# Binder Substitutions at the Surface of a Phage Tail Protein

The target is a phage tail protein from Enterobacterales, or possibly one domain of it. The binding site comprises its C-terminal strand and the neighbouring loops, and the binder is a 92-residue minibinder.

Target sequence: MSTMVIIDGDPLQFSAQFGDSTVTPTGSLRISGSGEATIAEKKICIVGDEKKVSVAATYIKGAFTTPGKGTLTIVSLAADQQAAFATAQTPIIVRGSQFSAQFTPETPAQNPGGQPAPMTPAAGTGTFTNMQSFVTAG

Starting binder sequence: DLEEFFKNVKRVRVRLRRKSPDEQRYEATFENDKGEKKTLYLDLNFRNLSKRQRRRLRRLYKKYKKRIENSKDPLKEFIELFLALLDEAQKQ

Modelled complex:
């Protein structure tokens, strides 16, 4: 398990499946860091920064093959993605394993008859990638 | 909940050890008044650090080890070591 510190601008990836929906991101796949400390002139990500992740996406769902639209968000970090190294007593984000994610439909996918899919949010996962290899913490 | 464990730390030990050929680990093991232990760490990759930077990091470690182990608030002091190490390691 990697405990590389996650910094401002680090990439992230979401699972392709959220429930029975296949989701394709269309927006920026980065986390923004707000920590006071920096690594390579980028702010460290602290717990809470994941809540600012909001990525536009398209999706299809079973027979609803005309794509809809929605938003990918992070629901919670795993415990192995958090380390207690913040001066404000806020844990910092490290790579760890996987976070819990949610896809929230906003424009429904449609079937061939033009009928809309149910717009129930669905759960998925995701991971960070660390661009820096200088610092790990845990 | 990290804050509950750290309210009643009675003992801390700080050490520096080699994690891999290019990485050094700064770690602190905290023990609370219930005998529970947690270890926190910071690893720095020294591959691109000069000999002067490495010497400065070792001086920081020695200074902060005493501060942390003698502190009424060792978690705060370990976080200060973390920040000092990052700052020093990134000077040119």
């Amino acid at each position: 398990m990697s405990t590389m510190v996650i910094i401002d601008g680090d990439p992230l990836q979401f699972s392709a499946q959220f429930g029975d929906s296949t989701v394709t991101p269309t927006g920026s796949l980065r986390i923004s860091g707000s920590g006071e400390a920096t690594i390579a002139e980028k702010k460290i990500c602290i717990v809470g920064d994941e809540k600012k992740v909001s990525v536009a996406a398209t999706y299809i769902k079973g027979a609803f093959t005309t794509p809809g639209k929605g938003t990918l968000t992070i629901v919670s970090l795993a415990a192995d993605q958090q380390a207690a190294f913040a001066t404000a007593q806020t844990p910092i984000i490290v790579r760890g394993s996987q976070f819990s994610a949610q896809f929230t439909p906003e424009t429904p996918a449609q079937n061939p008859g033009g009928q809309p899919a149910p717009m129930t949010p669905a759960a998925g996962t995701g991971t960070f990638t660390n661009m820096q290899s200088f610092v790990t913490a845990g | 909940d990290l804050e509950e464990f750290f309210k009643n730390v009675k003992r801390v030990r700080v050490r520096l050890r080699r994690k891999s050929p290019d990485e050094q680990r700064y770690e602190a093991t905290f023990e609370n008044d219930k005998g529970e232990k947690k270890t926190l760490y910071l690893d720095l990759n020294f591959r691109n650090l000069s000999k002067r930077q490495r010497r400065r990091l070792r001086r920081l470690y020695k200074k902060y080890k005493k501060r942390i182990e003698n502190s009424k608030d060792p978690l705060k002091e370990f976080i200060e070591l973390f920040l000092a190490l990052l700052d020093e390691a990134q000077k040119q």

Every structure and binding outcome here comes from computation, with no experimental measurement.

Initially, the binder's third strand and the following loop pair with target F134 to G138. Its third helix lies against two target loops, one carrying F85 and the other T38 to A40. Each variant is made from, and compared with, the best design so far, called the working design.

## The paired strand and its surroundings

L44M changes a binder strand residue that packs against target V135. The substitution is predicted to be very harmful, leaving no reliable bound model. Methionine is also hydrophobic, so this position may depend on leucine's particular shape.

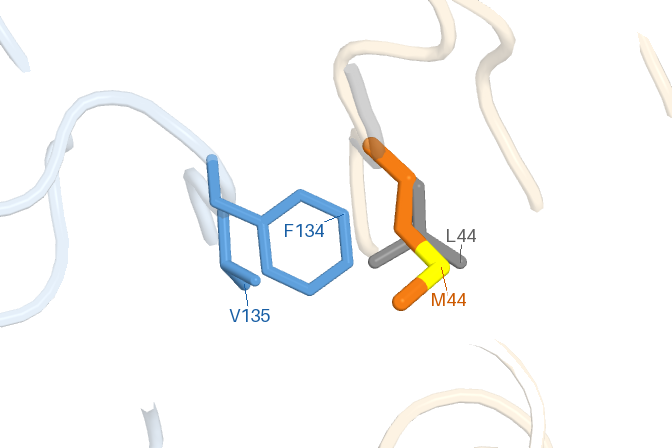
Binder L44M near target F134 and V135, with the old side chain gray, the new one orange and target residues blue. In every panel, a dashed line is a polar contact in that particular model; the text follows the consensus of the predictions, so the two can differ.

Y41F removes the hydroxyl from a binder tyrosine that hydrogen bonds to target T3, rests on A137 and pairs its backbone with G138. The change is predicted to be harmless, but is not retained. Phenylalanine preserves the pairing and packs against T3, suggesting that the hydroxyl is dispensable.

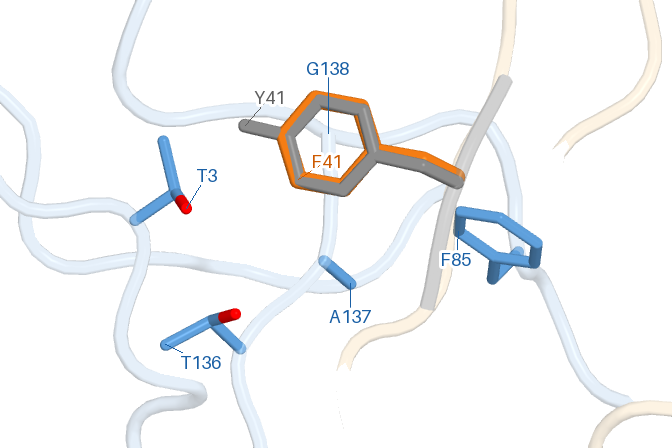
Binder Y41F beside target T3, A137 and G138.

L44I and A89M together alter binder residues lying on target V135 and F134, respectively. This variant is predicted to be severely harmful, and no dependable complex emerges. A second failure at position 44 fits a preference for leucine, although the larger residue at 89 could contribute.

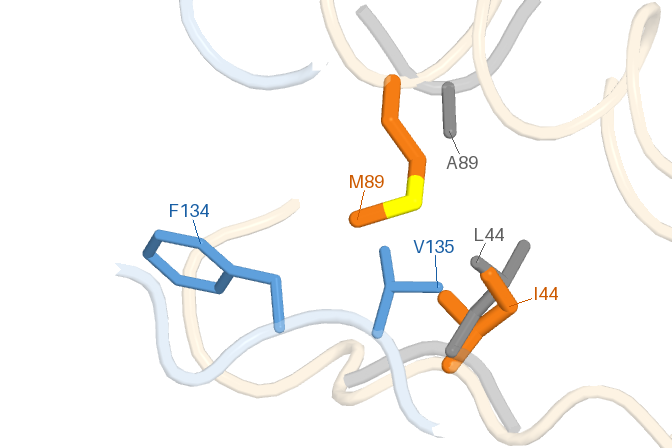
Binder L44I and A89M near target F134 and V135.

The next variant combines L42R with Q90M. Binder L42 only grazes target V135 to A137, while binder Q90 hydrogen bonds to the backbone of target T38 and A40 and packs on I39 and F134. The pair is predicted to be highly harmful, with no credible placement of the binder. Methionine cannot replace the amide's bonds, and arginine puts a charge near a hydrophobic surface; either could be responsible.

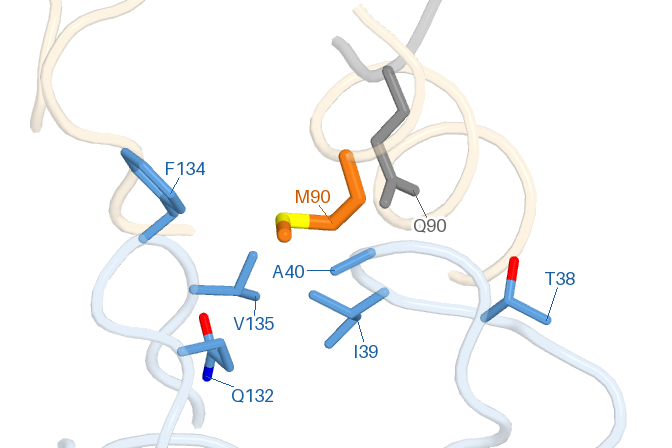
Binder Q90M near target T38, I39, A40 and F134.

E23R and D43E both lie near target T136. Binder E23 scarcely reaches it, whereas D43 bonds to it through both backbone and side chain. Together they are predicted to be helpful, and both enter the working design. R23 makes no persistent target contact and E43 keeps only the backbone bond, so the contacts do not explain the gain.

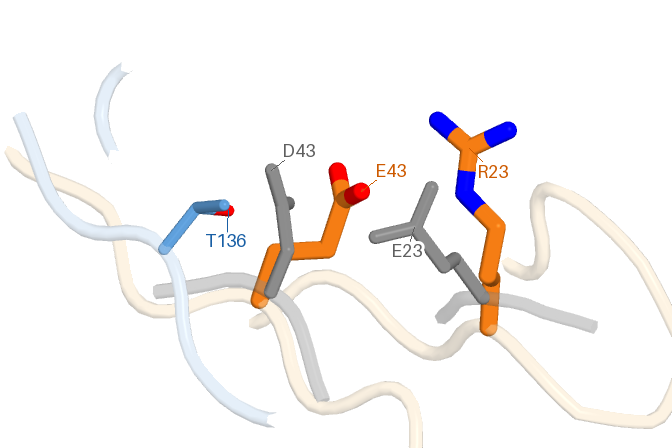
Binder E23R and D43E with target T136.

## The helix and the strand beside it

L83T places a smaller, polar residue in the binder helix where leucine just brushes target A37. It is predicted to be harmless, and the working design keeps leucine. Threonine makes the same marginal contact, so probably little is at stake here.

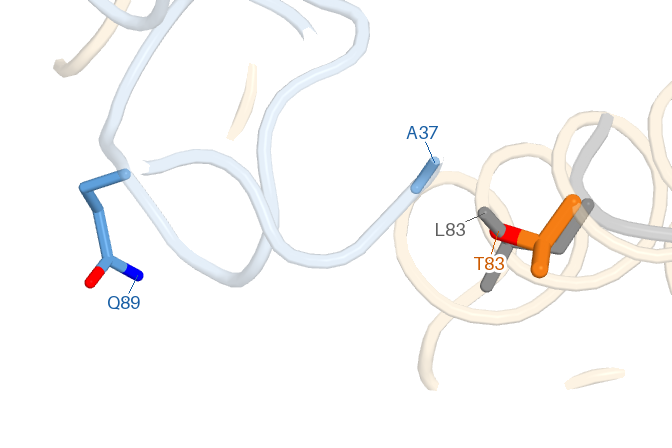
Binder L83T near target A37 and Q89.

E43L and F46Y change the binder residue paired with target T136 and a loop residue covering target F134 and V135. The combination is predicted to be harmful. L43 keeps the backbone bond and adds packing on T136, while Y46 retains both neighbours. These contacts reveal no cause, though the lost charge or added hydroxyl may be unfavourable.

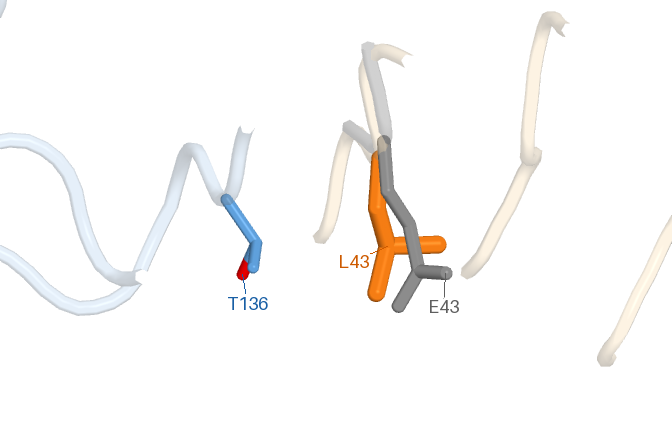
Binder E43L beside target T136.

L2F and L86F enlarge two binder leucines, the first barely reaching target A84 and the second packed against target I39 and V135. The result is predicted to be very harmful, with no trustworthy bound arrangement. A ring at 86 may crowd the interface, but L2F cannot be excluded.

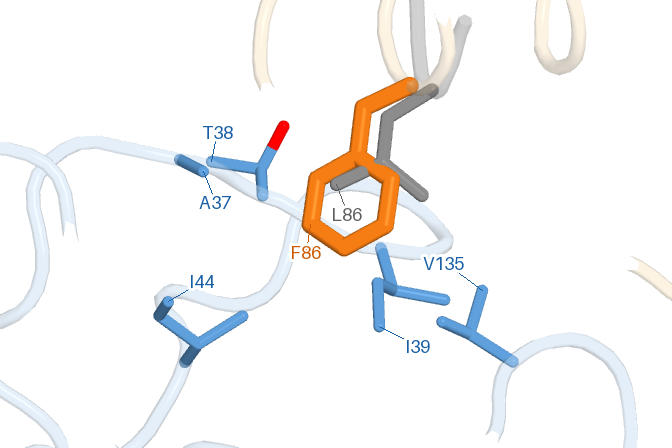
Binder L86F among target A37, I39 and V135.

L75Y replaces a binder helix leucine that lies against target F85. This substitution is predicted to be helpful and is carried forward. Tyrosine hydrogen bonds to the backbone of target A84 and A86, and binder L83 gains packing on target T87. The longer, hydroxyl-tipped side chain probably satisfies backbone groups that the loop leaves exposed.

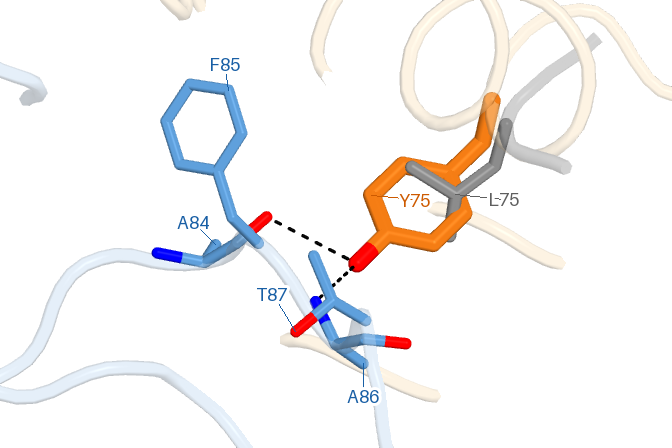
Binder L75Y beside the target loop from A84 to T87.

F82H is paired with Q90A. Binder F82 packs on target F85 and T87, and binder Q90 bonds to the backbone of target T38 and A40. The variant is predicted to be strongly harmful. H82 retains only F85, A90 has no stable contact, and binder L40 and F78 lose their packing on target F85. Losing the glutamine's bonds is a plausible cause, although histidine may also disturb the loop contacts.

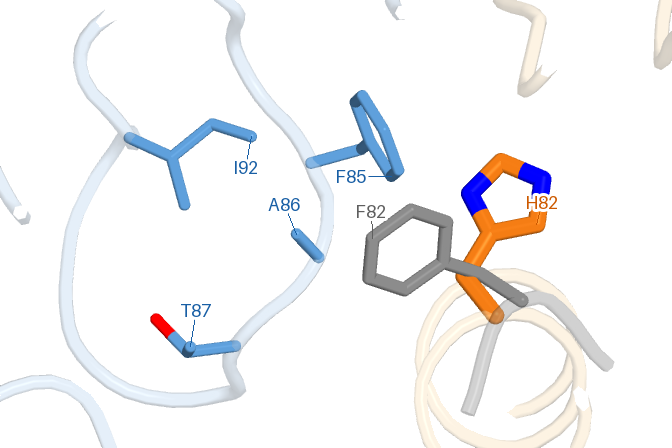
Binder F82H near target F85, T87 and I92.

F78Q and Q90V replace the binder ring resting on target F85 and the amide bonded to target T38 and A40. Together they are predicted to be very harmful, and the binder finds no convincing position. Each plausibly mismatches its surroundings, with a polar group facing an aromatic ring and a hydrocarbon facing polar backbone.

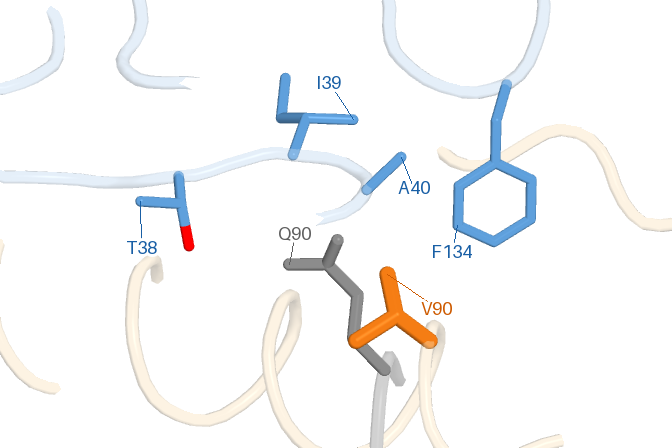
Binder Q90V near target T38, I39 and A40.

I79S and F82G shrink two binder helix residues that both pack on target F85 and T87. The pair is predicted to be helpful and joins the working design. S79 bonds to the backbone of target A86, which binder Y75 no longer does, and G82 hardly touches F85. Binder Y41 gains packing on target T136 and a bond to the A137 backbone, while binder L42 now packs on V135. Removing bulk may let the strands settle closer, though neither substitution can be credited alone.

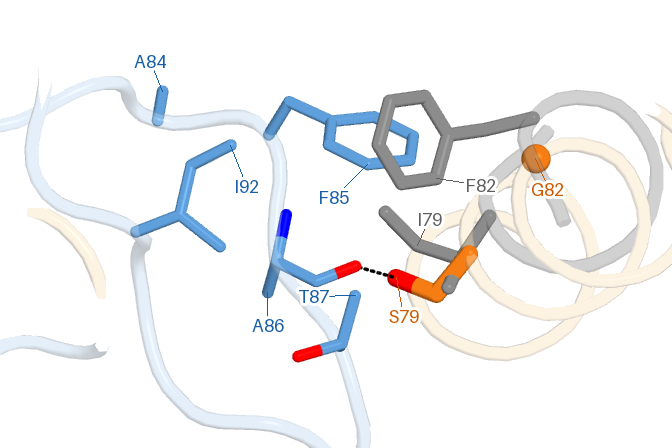
Binder I79S and F82G beside target F85, A86 and T87.

## Contacts around target F85 and the terminal strand

E43T and F78Y alter the binder's backbone partner for target T136 and its ring against target F85. This combination is predicted to be severely harmful. The binder shifts, T43 loses the pairing and Y78 has no lasting target contact. A hydroxyl may be poorly accommodated beside F85, but the two effects cannot be separated.

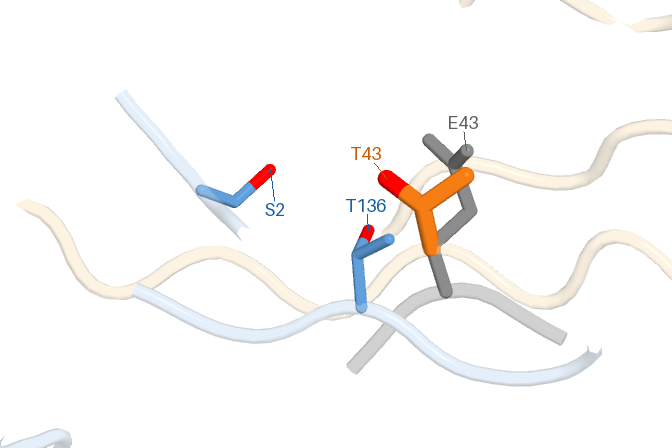
Binder E43T near target S2 and T136.

In the variant carrying L40F and Q90L, the original binder leucine packs on target A84 and F85, and the glutamine bonds to the backbone of target T38 and A40. It is predicted to be highly harmful. Binder F40 keeps only A84, while L90 packs on target I39 and F134 without hydrogen bonding. The new hydrophobic contacts apparently fail to offset what the two positions lose.

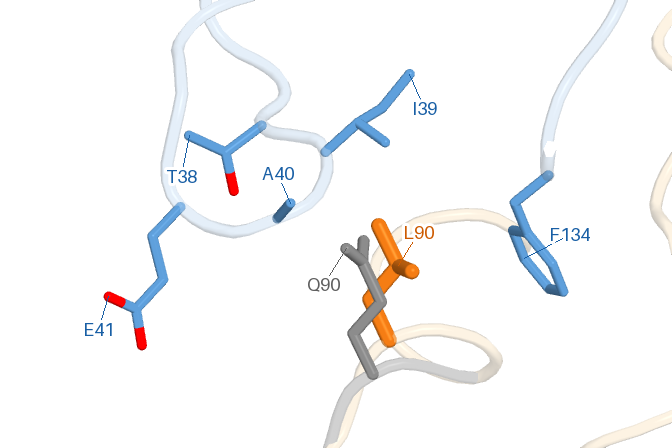
Binder Q90L near target T38, I39, A40 and F134.

L42F enlarges a binder strand residue that now touches both target F85 and V135. On its own, it is predicted to be very harmful. The ring keeps both partners, but binder L2 loses target A84, binder L40 loses F85, and binder Y41 loses its bond to A137. Despite some new helix contacts, the added bulk seems to push the neighbours out of place.

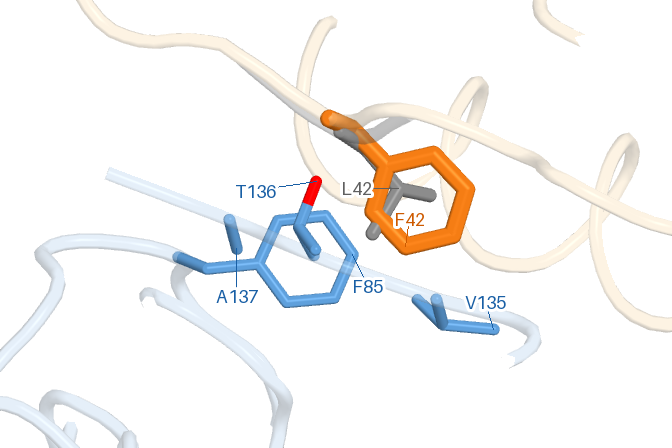
Binder L42F near target F85 and V135.

E43D and Y75V shorten the binder residue paired with target T136 and the one that bonds to the A84 backbone and packs on A86. The pair is predicted to be strongly harmful, yielding no reliable complex. Aspartate supported strand pairing in the starting design, so loss of the tyrosine is the likelier cause, though this is not isolated.

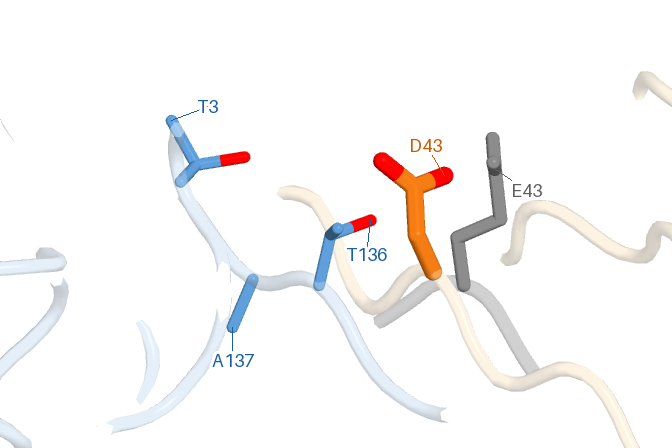
Binder E43D near target T3, T136 and A137, with the variant laid onto the earlier design's pose.

Y41W and K76R change the binder tyrosine contacting target T3 and T136 to G138, and a lysine that only skims target Q89. They are predicted to be harmless, but are not adopted. W41 packs on T3, A137 and G138 and keeps the backbone pairing, while R76 stays peripheral. As with phenylalanine, an aromatic face appears sufficient at 41.

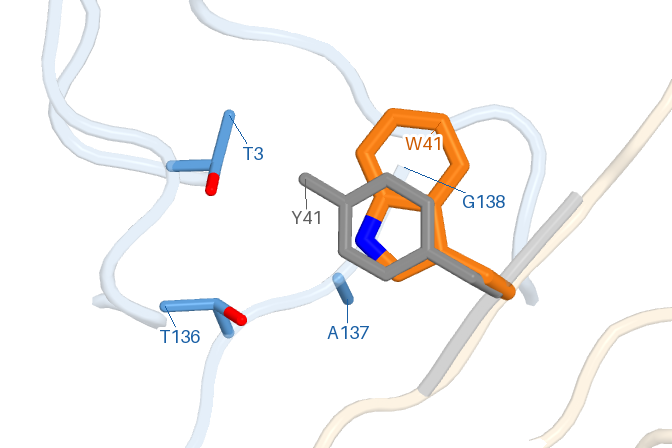
Binder Y41W beside target T3, A137 and G138.

L40F is next combined with F46K, changing binder residues that cover target A84 and F85, and F134 and V135, respectively. This variant is predicted to be very harmful. F40 again misses F85, and K46 makes no consistent contact, although binder L44 and L49 pick up target F134. A charged lysine probably covers this hydrophobic patch poorly, but L40F may share the blame.

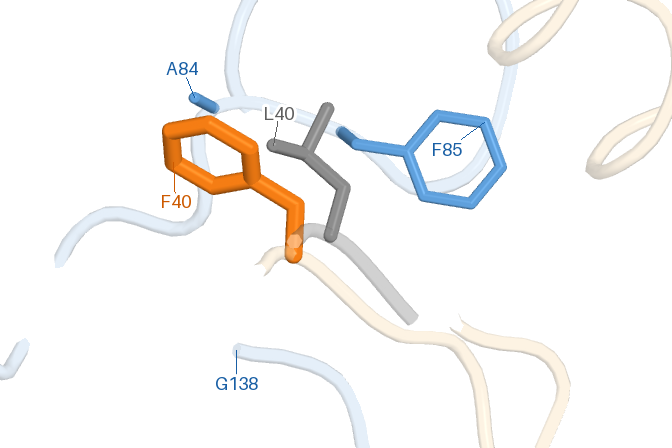
Binder L40F near target A84 and F85.

E43D and L86W modify the binder's partner for target T136 and a helix leucine packed on target V135. Their combination is predicted to be severely harmful. D43 regains its side-chain bond, and W86 reaches target A37, I44, F85 and V135. However, the binder shifts and its L40 and Y41 lose contacts, suggesting that tryptophan, like phenylalanine, is too large here.

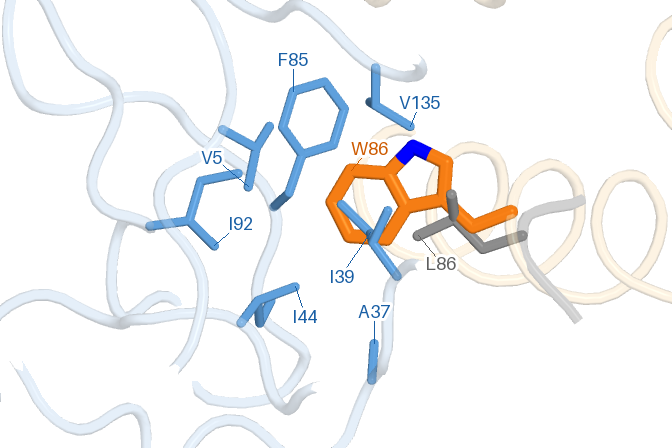
Binder L86W among target A37, I44, F85 and V135.

## What the site favours

The best design carries E23R, D43E, L75Y, I79S and F82G. It is predicted to be a large improvement on the start, with a confidently modelled interface.

Final binder sequence: DLEEFFKNVKRVRVRLRRKSPDRQRYEATFENDKGEKKTLYLELNFRNLSKRQRRRLRRLYKKYKKRIENSKDPYKEFSELGLALLDEAQKQ

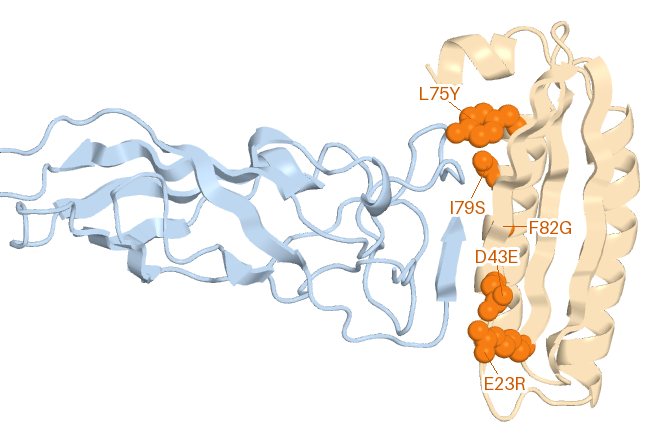
The whole final complex, with the target pale blue, the binder pale orange and side chains differing from the start as orange spheres.

The predictions favour a binder strand whose Y41, E43 and adjoining N45 pair with the backbone of target G138, T136 and F134. Position 41 accepts any of the three aromatic side chains tried. Around target F85, F134 and V135, they favour closely fitted hydrophobic residues: leucine at binder 40, 42, 44 and 86, and phenylalanine at 46 and 78. The evidence is clearest at 42 and 44, where single substitutions were tested.

Against the target loops, the models favour polar groups that reach the backbone: binder Y75 for target A84, S79 for A86, and Q90 for T38 and A40. Glycine at binder 82 suits the site when accompanied by S79. Every variant lacking Q90 is predicted to be much worse, although each carries a second change. The predictions argue against enlarging the fitted leucines, putting polar or charged groups on the hydrophobic patch, and trading the loop hydrogen bonds for extra packing.